# Fitting a minibinder to a poly-beta-hydroxybutyrate-responsive repressor

A tyrosine sat at the heart of this binding site, offering both an aromatic ring to lean on and a hydroxyl to hydrogen-bond with. It belonged to the poly-beta-hydroxybutyrate-responsive repressor from Rubrobacteraceae, the target of an 82-residue minibinder. All structures and changes in binding described here were computed, and none was measured.

Target, possibly one domain of the protein: MPPKVEARPKNWLEAVVLASLREQESYGYELMRRLTRFGAEATNPGTLYRTLRRMEREGWCTSEWETSKGGPARRRYSLTAAGEAYLDLWIAALEDYQRHVDALFNLYAGERS

Starting binder: SDEELREKIKEIVKLLKRAVKPFAKDNGMVISKDVLYRVVKRVLKRMGIDLDSSEEDKIVKEIVKEVVKDNPDDFVDDKVVQ

Co-folded model of the target and the binder:
């Protein structure tokens, strides 16, 4: 079980959802399953669907109802061009943050040289 | 062509300006210009824009300058970020 990172940026779930949608367009229930490896926050359906609604309002993703034969209608989410740019920003900012965290860790742990 | 490149640059600036403002406001992370340089390079690559390193550096700097221009308070100079 991976440790919980308490110092995560606000709205970390958005970054995880964006990355997942760039990999593959998904239905909400598929997103929930695929995101379990990124922490317990992603397994809360209420939190996930509120995040998806906010992202759609902001224009990071869109959704369409799909009706399949013999099954219930499902909402499929996909990333917009604006959402792709937002994900790029998230990733670059997180890379920068990681470098700063690494520097802090090295200071705390006592670097060899 | 130059016209195609200029239009793609306009699109990149528009997308990044749209993303930067809510990112800085909503996520509590400070955006450095180094972050912007890296994002611009990724977007250029994803759009298939193939530039030599000299031309790339010039265009990346122009895009970053345009994005920062309207949102100067949302960014920090890399030299002063701790």

The binder's first helix lay against that tyrosine, the target's Tyr86, and its neighbors Trp60, Leu89 and Trp90. The second helix faced an acidic stretch of the target that included Glu84, Asp88 and Glu95. A script chose the mutations, and each mutant was compared with the best design so far, called the reference.

## 1. Leu15→Glu and Arg18→Phe

With Leu15→Glu and Arg18→Phe in the binder's first helix, the modelled interaction got weaker. Leu15 had rested on the target's Ala81 and Ala82, whereas glutamate only grazed the surface. Phe18 still lay against the target's Trp60 and Ala82 but could not make arginine's hydrogen bond to the Glu58 backbone. A charge facing alanines was a plausible cost, though the two mutations were not separated.

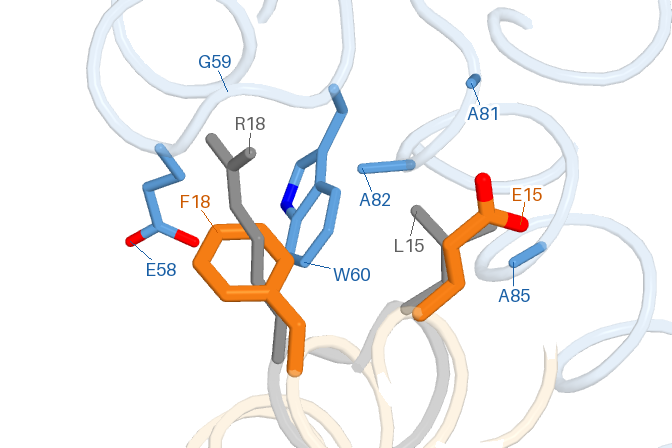
Leu15→Glu and Arg18→Phe near the target's Glu58, Trp60, Ala81 and Ala82, with old side chains gray, new ones orange and target residues blue. Throughout, dashed lines are the polar contacts of just the one model drawn; the discussion ignores those that don't recur across predictions.

## 2. Leu15→Phe and Met29→Arg

Leu15→Phe and Met29→Arg came out behind in the prediction. Phe15 shifted onto the target's Ala82 and Ala85. In the loop between the binder's first two helices, Met29 had nestled among the target's Pro9, Ala93, Leu94 and Tyr97, a greasy patch that arginine hardly reached and probably suited poorly. The binder's Asp26 and Asn27 also lost hydrogen bonds.

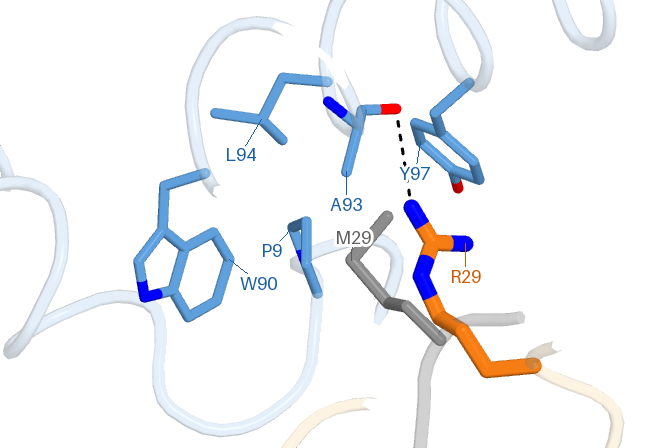
Met29→Arg beside the target's Pro9, Ala93, Leu94 and Tyr97.

## 3. Val35→Ile and Arg38→His

Predicted binding was essentially unchanged by Val35→Ile and Arg38→His in the second helix. Isoleucine extended valine's contact with the target's Ala92 to Ala93 and Asp96. Histidine gave up arginine's hydrogen bond to the target's Ala92 backbone and its salt bridge to Glu95, but also escaped the like-charged Arg99. Gains and losses may have cancelled.

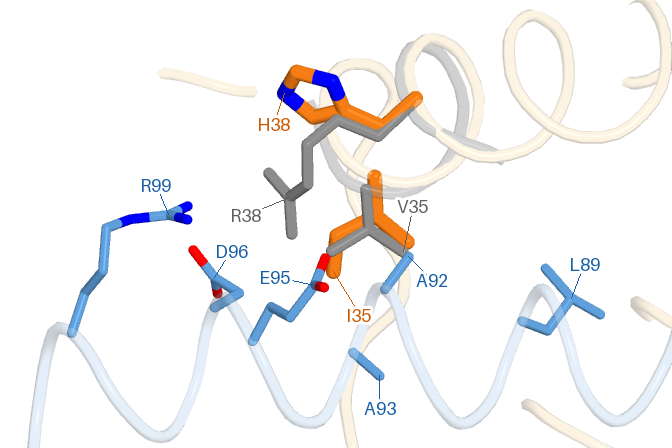
Val35→Ile and Arg38→His with the target's Ala92, Glu95, Asp96 and Arg99.

## 4. Asn27→Met and Arg46→His

The mutant carrying Asn27→Met and Arg46→His was expected to be a much weaker binder. At the end of the first helix, Asn27 had hydrogen-bonded to the target's Asn11 and Tyr86, while methionine merely leaned on Lys10 and Trp90. In the second helix, His46 still touched the target's Glu84 but lacked arginine's salt bridges to Glu84 and Asp88. Losing polar anchors on both helices could explain the large drop.

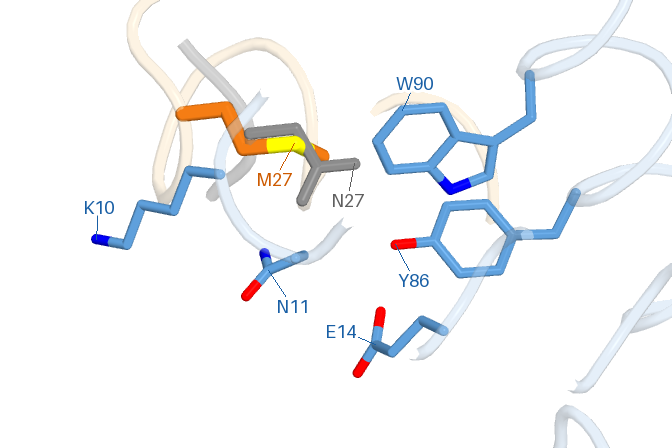
Asn27→Met among the target's Lys10, Asn11, Tyr86 and Trp90.

## 5. Arg38→Gln and Val39→Asn

Arg38→Gln with Val39→Asn was predicted to impair binding severely. No reliable bound arrangement emerged, so the new contacts were unknown. Arg38 had paired with the target's Glu95, and Val39 had sat against Asp88 and Leu89. Since mutant 3 had tolerated losing that arginine, suspicion fell on the polar asparagine facing a leucine, although nothing isolated it.

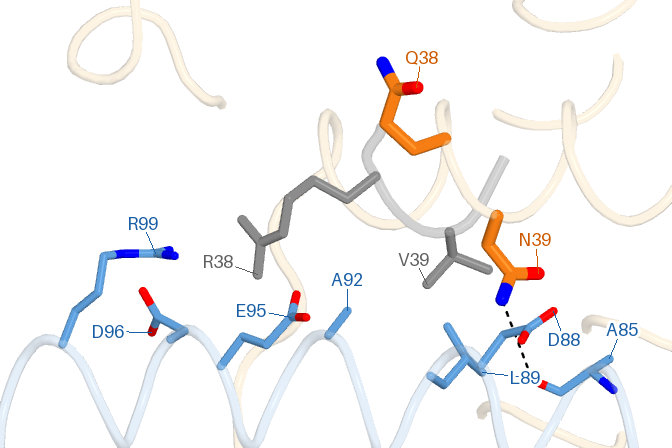
Arg38→Gln and Val39→Asn with the target's Asp88, Leu89, Ala92 and Glu95.

## 6. Arg46→Met

Predicted binding was reduced by Arg46→Met alone. Methionine lay against the target's Ala81 and Glu84 and removed a positive charge near its Arg22, but it forfeited the salt bridges to Glu84 and Asp88. Several first-helix contacts rearranged too. Pairing with the two acids was apparently worth more than relief from the nearby arginine.

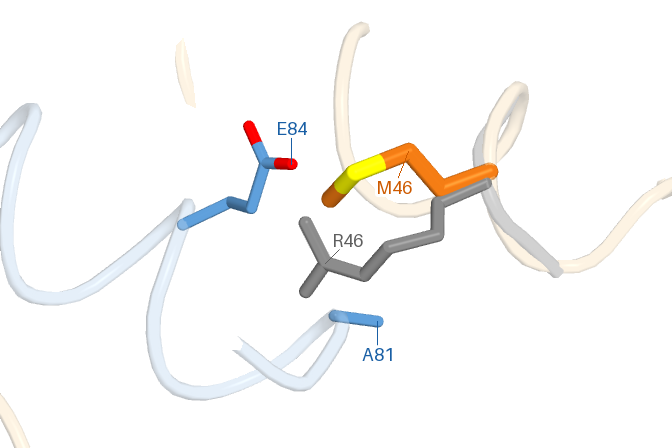
Arg46→Met by the target's Ala81 and Glu84, with the old binder laid onto the new pose.

## 7. Asn27→Glu and Gln82→Leu

Asn27→Glu and Gln82→Leu left the modelled interaction about as strong as before. Glu27 made no lasting contact, abandoning asparagine's hydrogen bonds to the target's Asn11 and Tyr86. At the binder's C-terminus, where glutamine had been free, Leu82 found the target's Tyr97. That new hydrophobic contact may have offset the loss.

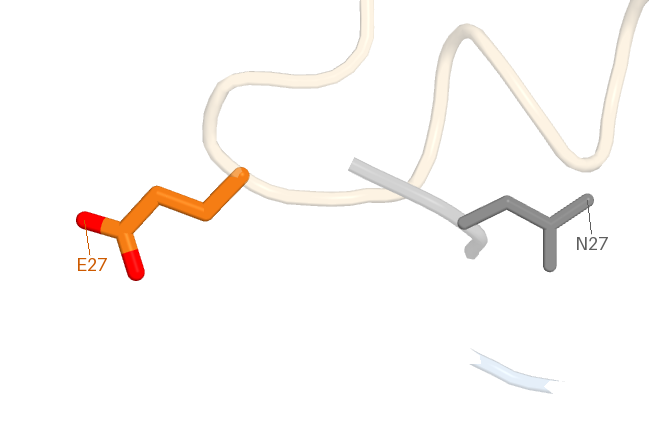
Asn27→Glu, with the old binder laid onto the new pose and no target residue near enough to draw.

## 8. Leu16→Val

Leu16→Val made no real difference to predicted binding. This first-helix leucine had only brushed the target's Ala85, and the shorter valine made no steady contact, so there was probably little to lose. A new hydrogen bond from the binder's Ser32 to the target's Asp96 brought no evident benefit.

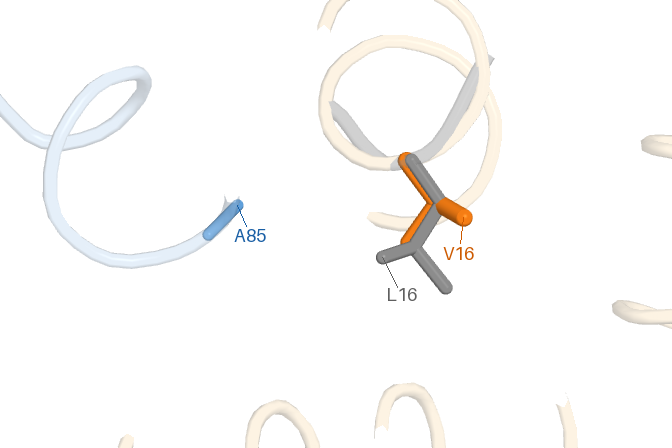
Leu16→Val opposite the target's Ala85.

## 9. Arg42→Gln

Arg42→Gln came out ahead in the prediction and became the new reference. This second-helix arginine had formed a salt bridge with the target's Glu95, whereas glutamine just skimmed Asp88. Elsewhere, the binder's Pro22 met the target's Tyr86 and Ser32 bonded to Asp96, while Phe23 and Met29 lost some packing.

The contacts did not readily explain the gain. Exposed salt bridges often contribute little, and the binder's Arg38 had also paired with the target's Glu95, so this one may have been redundant.

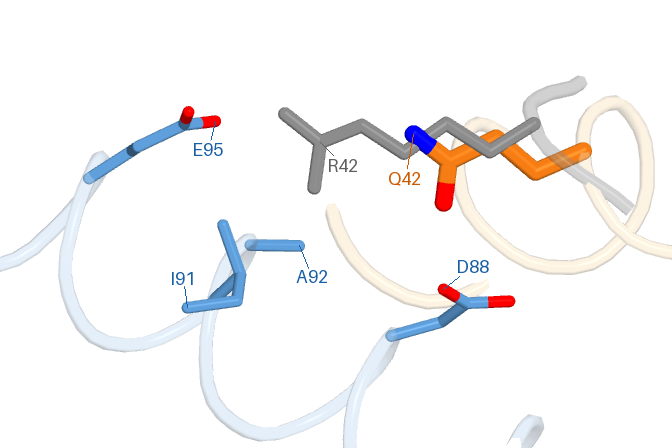
Arg42→Gln near the target's Asp88, Ala92 and Glu95.

## 10. Pro22→Gly

The modelled interaction got much weaker with Pro22→Gly. Proline's ring, in the first helix, had pressed against the target's Tyr86, which glycine scarcely touched. The binder's Val20 also let go of the target's Leu89, and Met29 of Trp90, although Ile31 reached Leu89. Glycine probably both removed a packing surface and loosened the backbone.

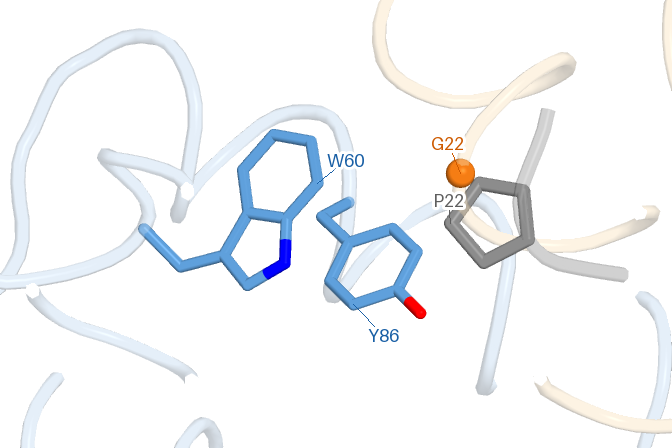
Pro22→Gly beside the target's Trp60 and Tyr86.

## 11. Asn27→Gln and Val43→Leu

Asn27→Gln and Val43→Leu fell far behind in the prediction. Glutamine kept the amide but added a carbon, and it lost asparagine's hydrogen bonds to the target's Asn11 and Tyr86, along with the Trp90 contact. In the second helix, Val43 had grazed the target's Asp88, while the larger leucine settled on Ala85. Either the displaced amide or the extra bulk could have been responsible.

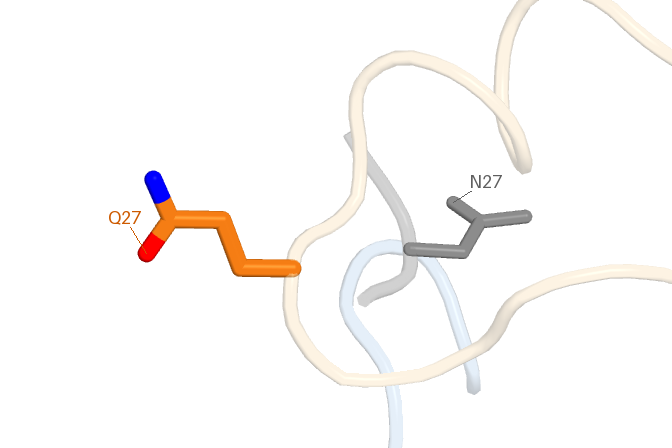
Asn27→Gln, with the old binder laid onto the new pose and no target residue within drawing range.

## 12. Leu16→Met and Arg18→Phe

Predicted binding held roughly level with Leu16→Met and Arg18→Phe. Methionine turned leucine's glancing touch on the target's Leu89 into proper packing. Phenylalanine exchanged the hydrogen bond to the target's Glu58 backbone for contact with Trp60 and Ala82. Because Phe18 was tolerated here, Glu15 looked the likelier cause of mutant 1's decline, though Met16 might have masked a cost.

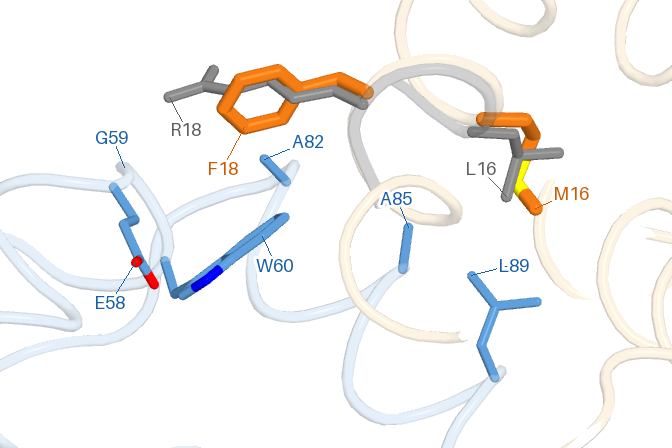
Leu16→Met and Arg18→Phe with the target's Glu58, Trp60, Ala82 and Leu89.

## 13. Asp26→Asn and Asn27→Gln

Asp26→Asn together with Asn27→Gln was predicted to impair binding. Both original residues had hydrogen-bonded to the target's Asn11, Asp26 through the backbone. Now Asn26 took over Asn27's bond to the target's Tyr86, while Gln27 bonded to the Lys10 backbone and lay against Lys10 and Trp90. The rewired network left out Asn11 and seemed a poorer fit, with the binder's Val20, Pro22 and Met29 also losing contacts.

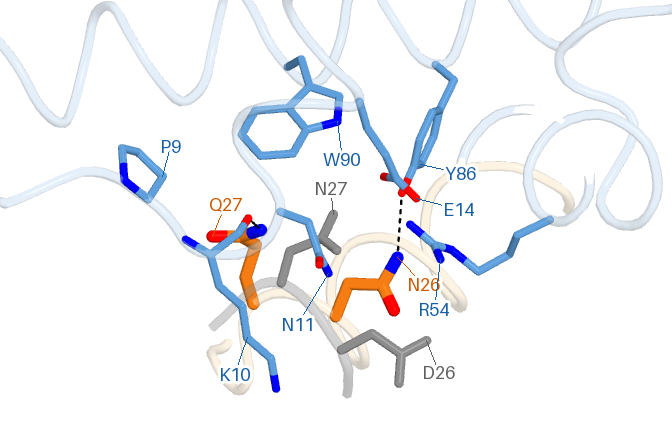
Asp26→Asn and Asn27→Gln around the target's Lys10, Asn11, Tyr86 and Trp90.

## 14. Val35→Ala and Val39→Ala

With Val35→Ala and Val39→Ala, the modelled interaction got stronger, and both mutations joined Gln42 in the reference. Ala35 kept valine's contact with the target's Ala92 but not with Asp96, and Ala39 still met Asp88 and Leu89. Further along, the binder's Gln42 and Val43 now packed against the target's Asp88.

The smaller side chains may have let the second helix settle closer, even though the binder's Asp34 approached the like-charged Asp96 on the target. Neither alanine could be credited alone.

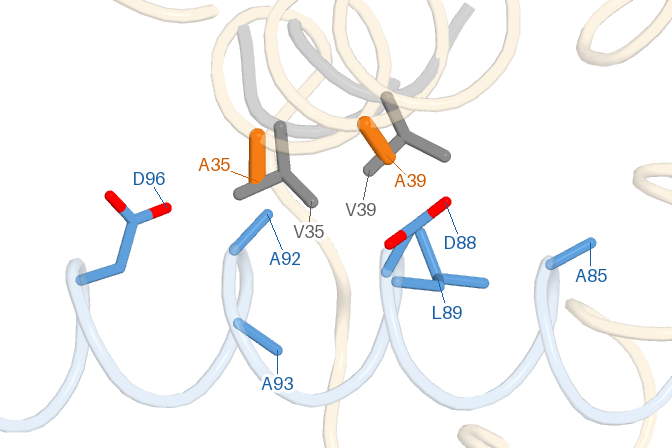
Val35→Ala and Val39→Ala facing the target's Asp88, Leu89, Ala92 and Asp96.

## 15. Leu15→Ile

Leu15→Ile neither improved nor reduced predicted binding appreciably. Isoleucine held on to the target's Ala82 but not Ala81, and contact with the target's Trp60 passed from the binder's Arg18 to Ala19. This alanine patch appeared to accept either aliphatic shape.

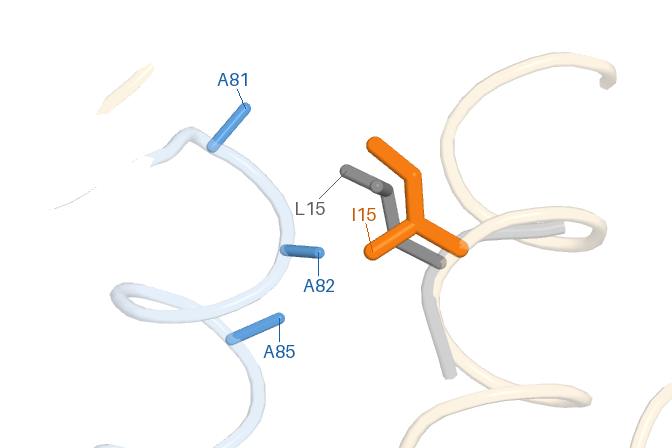
Leu15→Ile over the target's Ala81, Ala82 and Ala85.

## 16. Ala19→Tyr

The Ala19→Tyr mutant was expected to be a weaker binder. Alanine, in the first helix, had tucked against the target's Tyr86, and tyrosine reached Trp60 and Ala82 as well. However, the binder's Arg18 lost its hold on the target's Glu58 backbone and Trp60, and Leu15 slid from Ala81 to Ala85. The large ring seemed to win contacts by crowding its neighbors.

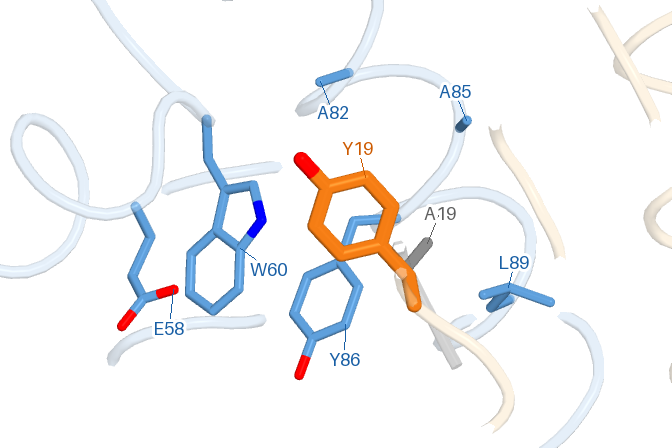
Ala19→Tyr among the target's Trp60, Ala82 and Tyr86.

## 17. Ala39→Phe and Arg46→Asp

Predicted binding was reduced by Ala39→Phe and Arg46→Asp, and the binder shifted on the target. Where alanine had met the target's Asp88 and Leu89, phenylalanine spread across Trp60, Ala85, Tyr86 and Leu89. Asp46 lost the salt bridges to the target's Glu84 and Asp88, moving to Ala81 and Ala82 and bonding to the latter's backbone. Added bulk, a negative charge facing acids, or both could have forced the move.

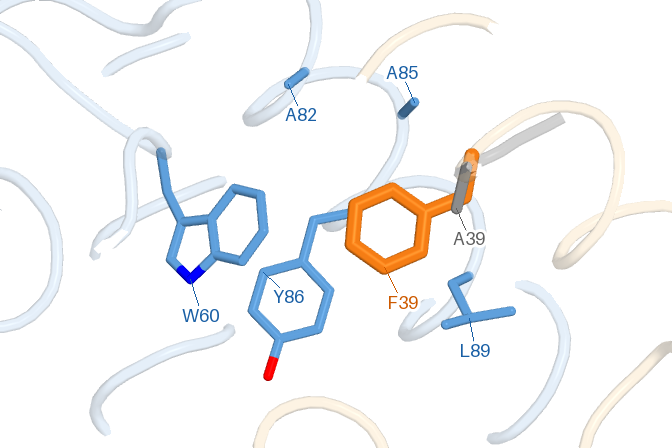
Ala39→Phe with the target's Trp60, Ala85, Tyr86 and Leu89, the old binder laid onto the new pose.

## 18. Leu16→Lys and Arg18→Trp

Leu16→Lys and Arg18→Trp came out well behind in the prediction. Lysine engaged the target's Ala85 more than leucine had, even bonding to its backbone. Tryptophan made only faint contact with the target's Trp60, losing arginine's packing and its bond to the Glu58 backbone. Unlike phenylalanine, it may have been too large to fit, though a cost from the lysine could not be excluded.

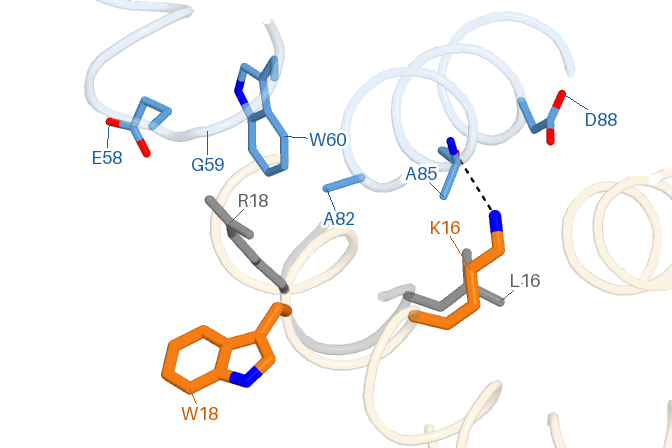
Leu16→Lys and Arg18→Trp near the target's Glu58, Trp60, Ala82 and Ala85.

## The best design and what the target favored

Mutant 14, carrying Val35→Ala, Val39→Ala and Arg42→Gln, was the best overall. It was expected to be a much stronger binder than the starting design, and its interface was predicted with confidence.

Final binder: SDEELREKIKEIVKLLKRAVKPFAKDNGMVISKDALYRAVKQVLKRMGIDLDSSEEDKIVKEIVKEVVKDNPDDFVDDKVVQ

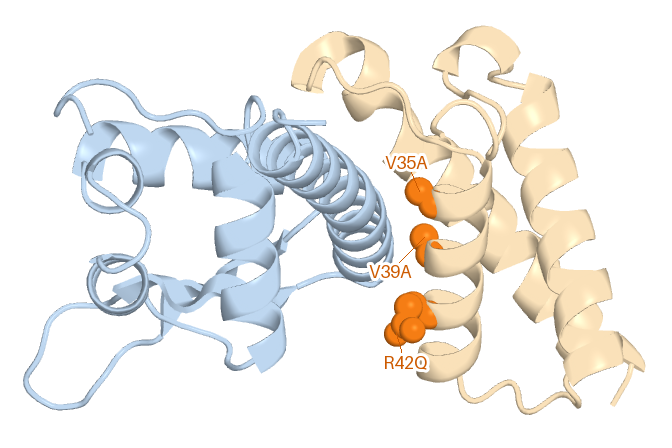
The whole final complex, with the target pale blue, the binder pale orange and the changed side chains as orange spheres.

On the binder's first helix, the predictions favored a close nonpolar fit: leucine or isoleucine at 15 over the target's alanines, and a small Ala19 and a rigid Pro22 against its Tyr86. The binder's Val20, Phe23, Met29 and Ile31, of which only Met29 was varied, covered the target's hydrophobic surface around Leu89 and Trp90. Arg18 and the Asp26–Asn27 pair supplied the binder's hydrogen bonds on this side, and no mutant replacing them came out ahead.

On the second helix, they favored alanines at 35 and 39 together, neutral glutamine over arginine at 42, and arginine at 46 to pair with the target's Glu84 and Asp88. They argued against glycine at 22, tyrosine at 19 and losing the positive charge at 46. Less directly, since the evidence came from paired mutations, they disfavored charges at 15 and 29, tryptophan at 18, and polar or bulky side chains at 39.